Redesigning a minibinder for a DUF6673 domain protein

The target is a DUF6673 domain-containing protein from Eubacteriales.

Target sequence: MVFRNIEVDFDIYDADTAEVYEGAVQTVLESAVPKEGESLADGIRRQCNTVFAFFDTLFGDGFHKELFGQRTNMMECLQAFKEFLELVSKQREHLTALTAEIQSAQTAAPNRAARRAAPRRLPS

Starting binder: MSDEELIDLAFRKIDEFKQAEPSEEDRVLDEFRDTVDSLSNAPEMRVLRPLFKFAIKVAREAKRQ

Modelled complex:
């Protein structure tokens, strides 16, 4: 997988990788809860540190510095986090398509009930 | 709209808010909030929603400074 022009070792179909990823996503979700009375700067720092820890958990201590240098910028962190989540989603979709092709090749008859619970195209 | 389309729109609304005249800020802010609230309940979207809400708070504060 190439993320921000960095080749990273990430495979959502590997169980250990998926477990680490899901735990890291949950940690970000838990840390995103607003704190009353928190200053703007403290909130930015907390949110960015959560994203830093997410990437460092996946790719090793200090990886976030390759993405952000010494900056603690919420918009940069948000954009990078969103881009990574989209790459993981695309990786998942590839398996869903391959599974459907394999099932079609293994059976002589169409079986619409065997389709995975992939959503219909999202309304737009 | 898809989550991907909503995310792209949310980022554009932040930029629009940063450039907005004071008379338009409330309208753009309301449109941003509606966009973010329309994200699905997928685990990743549940993370992005509060991050977006904090990002617009940062943008509002930056305009005041």

All the structures and binding effects here are computed, and only experiments could confirm them.

Round 1 makes four changes in the binder's third helix: E44I, V47F, F52Y and F54W. On the target, E44 hydrogen bonds to Y21 and pairs with R92, V47 touches V28, L29 and F81, F52 meets L78, and F54 covers G43, I44, Q47 and M74. Computed binding drops sharply, so the starting design remains the reference, the best so far. The variant has no reliable pose, but lost polar contacts and added bulk could both contribute.

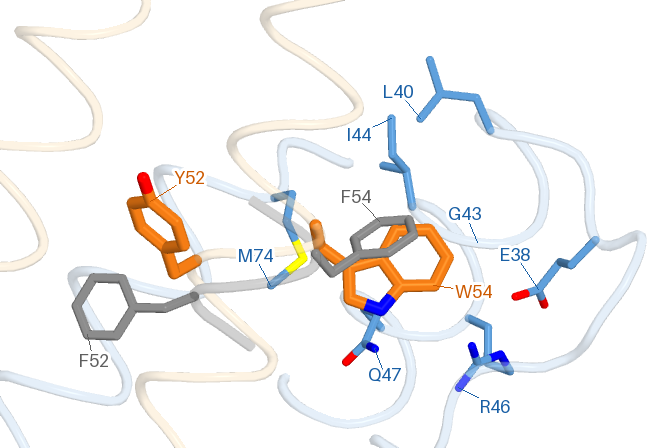
F54W and F52Y overlaid on the reference pose, with old side chains gray, new ones orange, and target residues including G43, I44 and Q47 blue. Each close-up shows one of several predicted models, with close polar atoms joined by dashes; some don't hold up in repeat predictions, and the text doesn't count them.

Round 2 tries E4Y, L48D, P50W and V58W. E4 lies near the target's E86, while L48 touches F81 and L85, P50 touches A32, and V58 touches L40 and I44. This variant is predicted to bind much more weakly, and its placement is uncertain. Burying aspartate against hydrophobic residues is one likely cost.

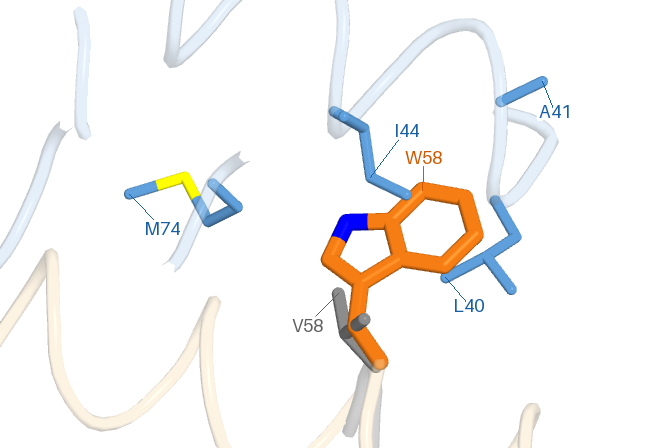
V58W overlaid on the reference pose beside target L40, I44 and M74.

Round 3 combines F11Y, K18F, V58M and E61G. F11 sits among the target's M75, L78, Q79 and K82, K18 grazes M75, and V58 and E61 share L40. Computed binding falls steeply. With no dependable structure, the loss cannot be traced to any one change.

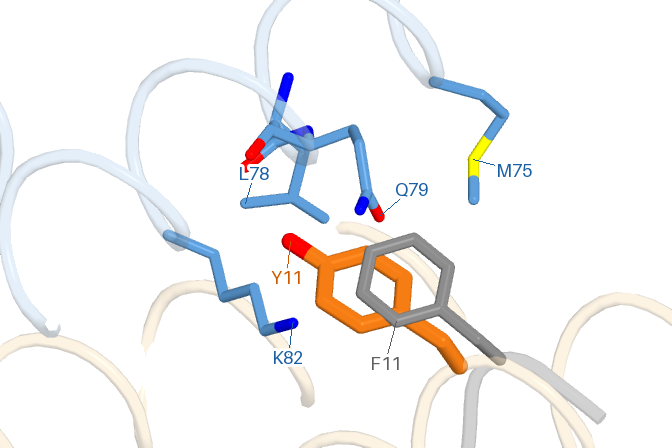
F11Y with target M75, L78, Q79 and K82.

Round 4 brings M1T, S2L, P50L and F52Y. M1 and S2 have no lasting contacts, P50 rests on the target's A32, and F52 on L78. The design is predicted to bind much more tightly and becomes the reference, with all four changes. L50 and Y52 keep the same partners, T1 brushes E93, and the binder's I7 now reaches E86. Leucine may steady the third helix by supplying the backbone hydrogen bond that proline cannot donate, though its effect is not isolated.

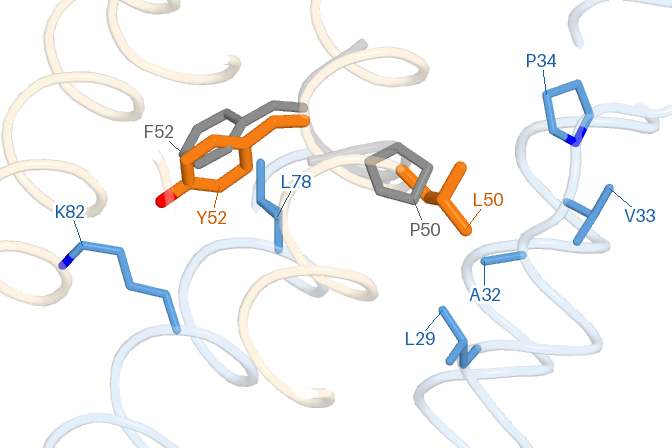
P50L and F52Y with target L29, A32 and L78.

Round 5 tests D8E, L51F and A55L. D8 forms a salt bridge with the target's K82, L51 lies against M74 and F81, and A55 just reaches M74, M75 and L78. Computed binding goes far down. E8 keeps the bridge and both larger hydrophobic residues make fuller contact, but the binder's I7, I14 and V58 lose E86, M75 and I44, respectively. The combined bulk may prop the interface open.

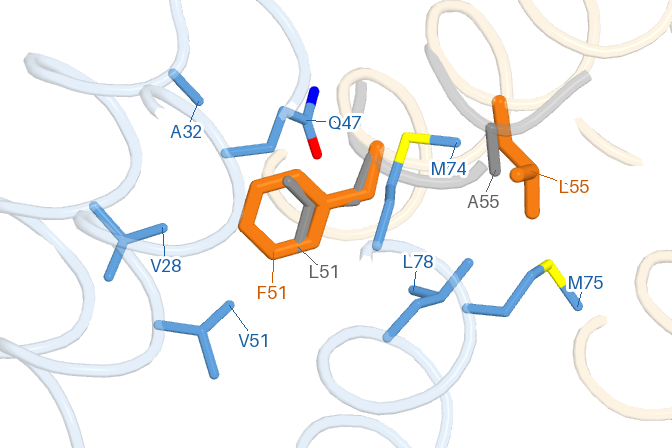
L51F and A55L with target V28, A32, M74, M75 and L78.

In round 6 the changes are L48T, L50M and L51R, replacing leucines that together touch the target's A32, M74, F81 and L85. Predicted binding is much weaker, and no clear pose emerges. A polar threonine and a charged arginine probably suit this oily surface poorly.

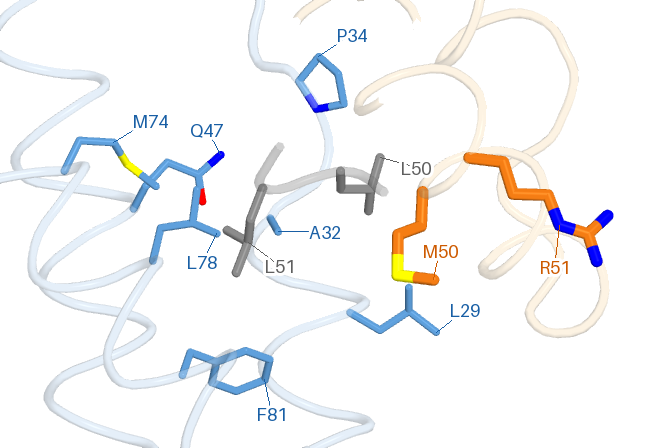
L51R and L50M overlaid on the reference pose near target A32, M74 and F81.

Round 7 makes F11W, F54E and E61D. F11 occupies the patch around the target's L78, F54 covers G43, I44, Q47 and M74, and E61 touches L40. Computed binding goes down. W11 and D61 retain their partners, while E54 gives up I44 and forms a salt bridge with the target's R46. That charge pair may not repay the loss of an aromatic ring.

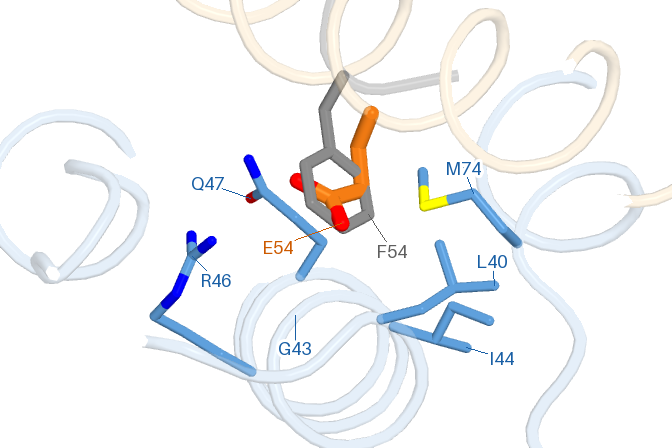
F54E with target G43, I44, R46, Q47 and M74.

Round 8 pairs P43F with L51W. P43 grazes the target's V25, and L51 contacts M74 and F81. The pair is predicted to bind far more weakly. The complex is too uncertain to read, though tryptophan may be too large for position 51.

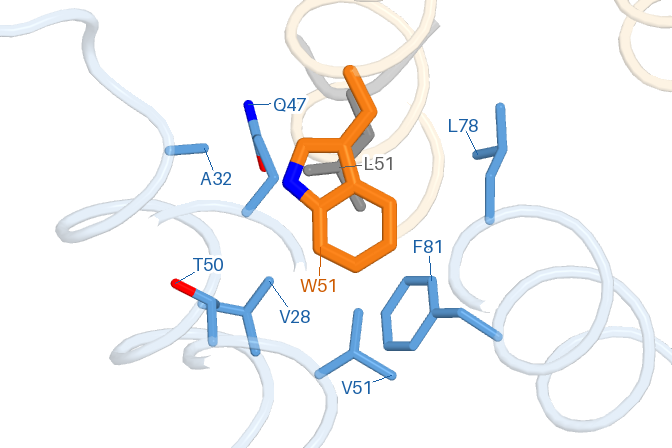
L51W with target V28, A32, Q47, L78 and F81.

Round 9 introduces E4L, Y52I and F54Q. In the reference, E4 hydrogen bonds to the target's S89, Y52 touches L78, and F54 spans G43, I44, Q47 and M74. Predicted binding weakens. L4 meets E86 and I52 keeps L78, but Q54 holds only Q47, and the binder's F11 and I14 lose M75. As in round 7, removing the ring at 54 is a plausible cause.

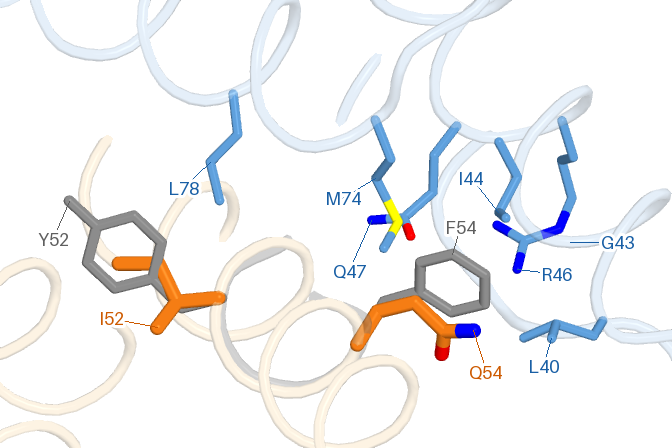
F54Q and Y52I with target G43, I44, Q47, M74 and L78.

Round 10 tries T1H and P43M, at residues that only skim the target's E93 and V25, respectively. Computed binding plunges, leaving no trustworthy pose. Such light contacts do not explain so large a loss.

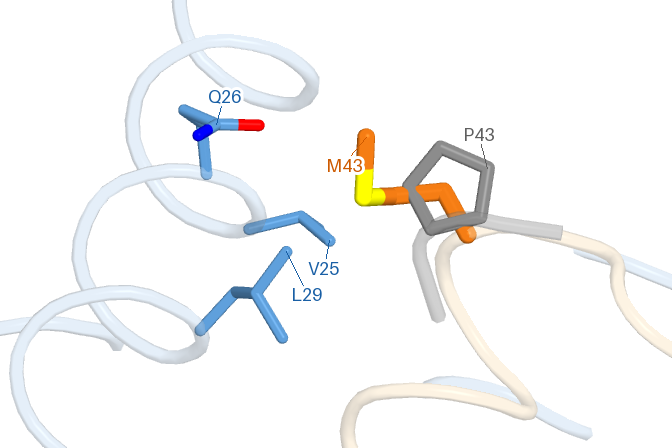
P43M with target V25, Q26 and L29.

Round 11 makes V47A and A62N. V47 sits against the target's V28, L29 and F81, and A62 has no regular partner. Computed binding goes up, and both changes enter the reference. A47 keeps the same neighbors, N62 brushes L40, and the binder's L48 and L50 gain K82 and L29, respectively. A smaller residue at 47 may let the helix settle closer, although A62N could also contribute.

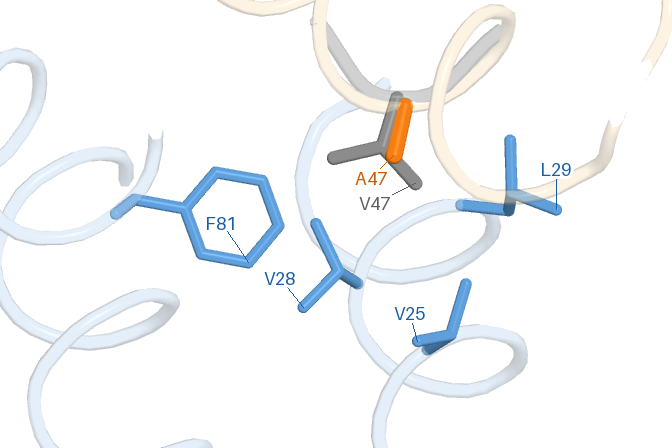
V47A with target V25, V28, L29 and F81.

Round 12 combines R46P, L48Q and A55E. The binder's R46 touches the target's L29, L48 touches F81, K82 and L85, and A55 lies close to M74, M75 and L78. The variant is predicted to bind much more weakly and cannot be placed reliably. Proline may disrupt the helix, and the other changes likely put polar groups against hydrophobic surface.

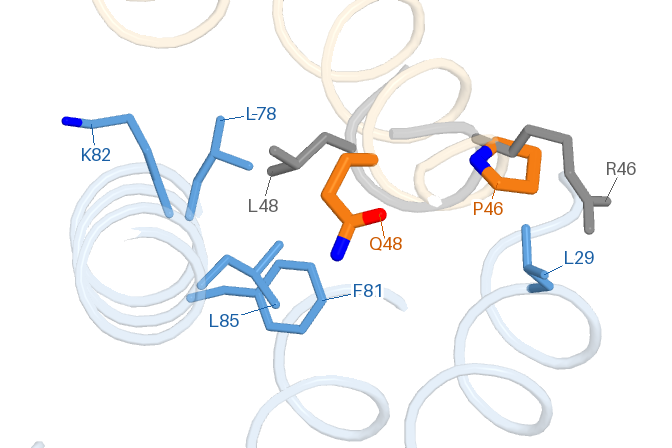
L48Q and R46P overlaid on the reference pose near target L29, F81, K82 and L85.

Round 13 tests I14W, L51T and N62W. I14 contacts the target's M75, L51 now contacts Q47 and F81, and N62 grazes L40. Computed binding falls a long way, with no settled pose. Threonine may fill the space at 51 poorly, or the tryptophans may crowd their neighbors.

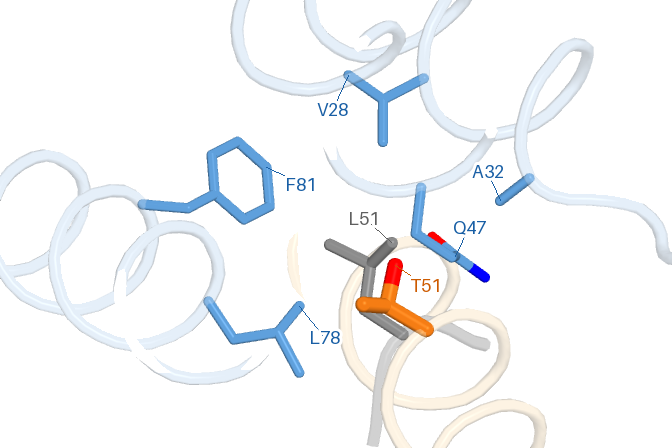
L51T with target V28, A32, Q47, L78 and F81.

Round 14 brings R46K and F54Y. The binder's R46 leans on the target's L29, and F54 on G43, I44, Q47 and M74. Predicted binding is about the same, so the reference stands. K46 has little contact with L29, while Y54 exchanges I44 for P34. Keeping an aromatic ring probably preserves most of the packing.

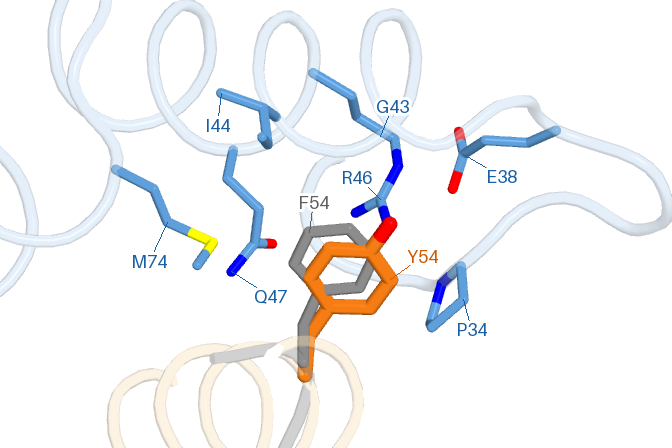
F54Y with target P34, G43, I44, Q47 and M74.

Round 15 pairs I7V with R46K. I7 touches the target's K82 and E86, and the binder's R46 touches L29. Computed binding hardly moves, and neither change is kept. V7 retains only K82 and K46 loosens from L29, suggesting that the contacts given up matter little.

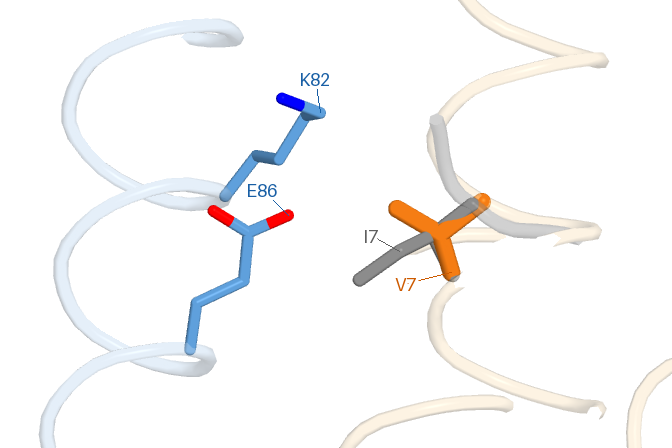
I7V with target K82 and E86.

Round 16 makes T1M, Y52F and V58A. T1 has no stable contact, Y52 meets the target's L78, and V58 meets L40 and I44. This design is predicted to bind more tightly and becomes the reference. M1 stays free, F52 keeps L78, and A58 only grazes L40. The contacts do not explain the gain, though alanine's preference for helices or the removal of a hydroxyl near L78 might help.

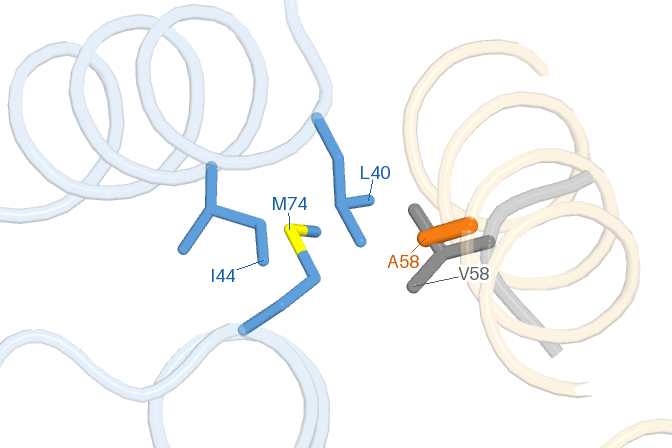
V58A with target L40, I44 and M74.

Round 17 tries L51F, A58V and E61Y. L51 sits among the target's Q47, M74, L78 and F81, while A58 and E61 border L40. Computed binding stays roughly level, and the reference is unchanged. F51 spreads to V28, A32, T50 and V51, V58 reaches L40, I44 and M74, and Y61 keeps L40, but the binder's A47 loses V28 and L29. Gains and losses may cancel. Since phenylalanine is tolerated at 51 here, the loss in round 5 may reflect A55L or the combination.

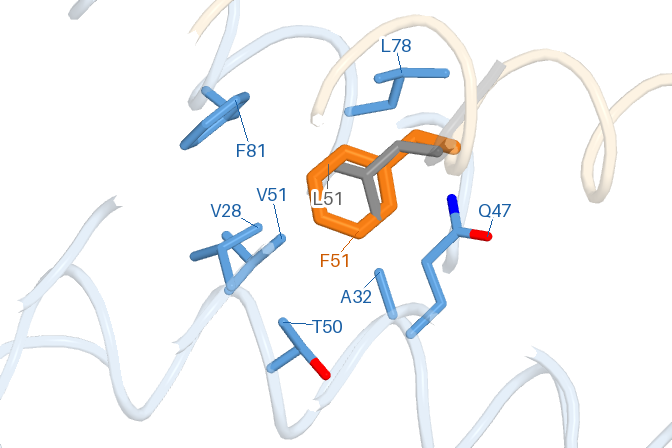
L51F with target V28, A32, Q47, T50, V51, L78 and F81.

Round 18 introduces F11H, I14V and L50I. F11 contacts the target's M75, L78, Q79 and K82, I14 contacts M75, and L50 spans L29 and A32. Predicted binding is far weaker. V14 keeps M75, but I50 loses L29, and H11 leaves M75 and L78 while hydrogen bonding to Q79. The new bond probably cannot make up for the missing hydrophobic contact.

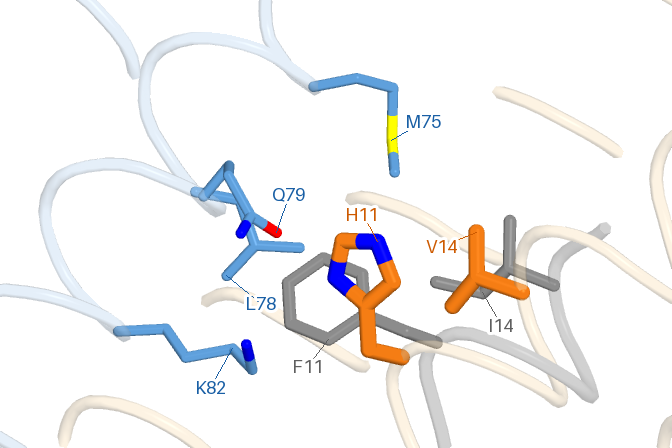
F11H and I14V with target M75, L78, Q79 and K82.

Round 19 combines E4K, E21S, R46K and A58V. E4 lies near the target's similarly charged E86, E21 has no steady partner, the binder's R46 touches L29, and A58 grazes L40. Computed binding is essentially unchanged, and the reference stays. K4 forms a salt bridge with E86, K46 holds L29, and V58 meets L40 and I44. The bridge may add little because water competes for charges at the edge of an interface.

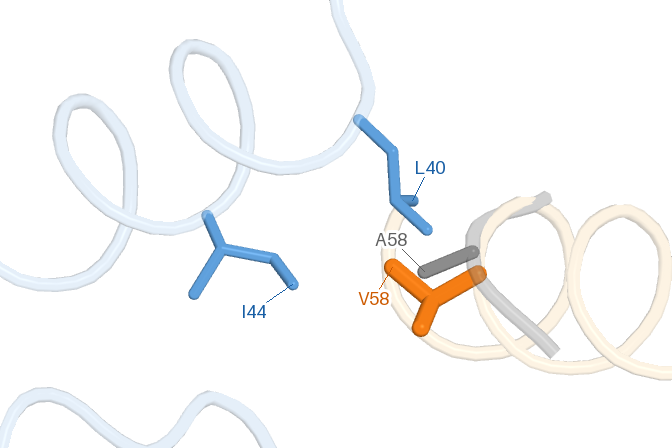
A58V with target L40 and I44.

The best design overall comes from round 16. It differs from the start by S2L, V47A, P50L, V58A and A62N, and is predicted to bind much more tightly.

Final binder: MLDEELIDLAFRKIDEFKQAEPSEEDRVLDEFRDTVDSLSNAPEMRALRLLFKFAIKAARENKRQ

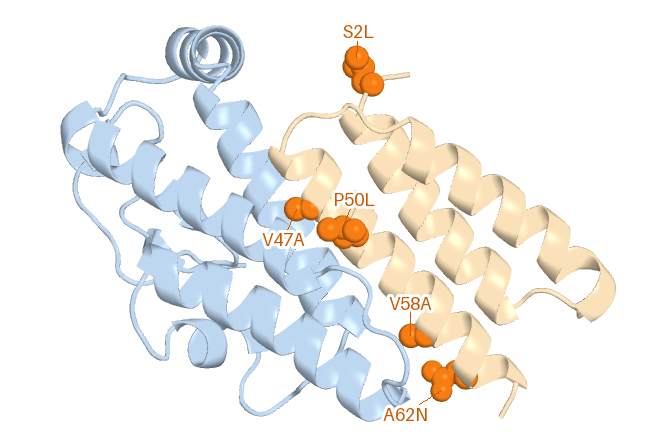
The final complex, with the target pale blue, the binder pale orange, and side chains that differ from the start as orange spheres.

Against this target, the predictions favor a closely fitting hydrophobic face on the binder's third helix. Leucines at 48, 50 and 51 cover the target's L29, A32, M74, L78, F81 and L85. Position 54 does best with phenylalanine or tyrosine against G43, Q47 and M74, and 52 takes either ring beside L78. From the first helix, F11 adds hydrophobic contact with M75 and L78. Every reference also keeps the binder's D8 and E44, which in the best design pair with the target's K82 and R92, although their value is never tested separately.

Small residues appear to suit the spaces between these anchors. The best design has alanine at 47, 55 and 58, with valine also tolerated at 58. The predictions disfavor polar or charged residues at 48, 51 and 54, histidine at 11, proline at 46 or 50, replacing P43, and enlarging several interface residues together. Because every round mixes changes, these preferences are inferences, but they suggest that a close fit counts for more than extra contacts or an added salt bridge.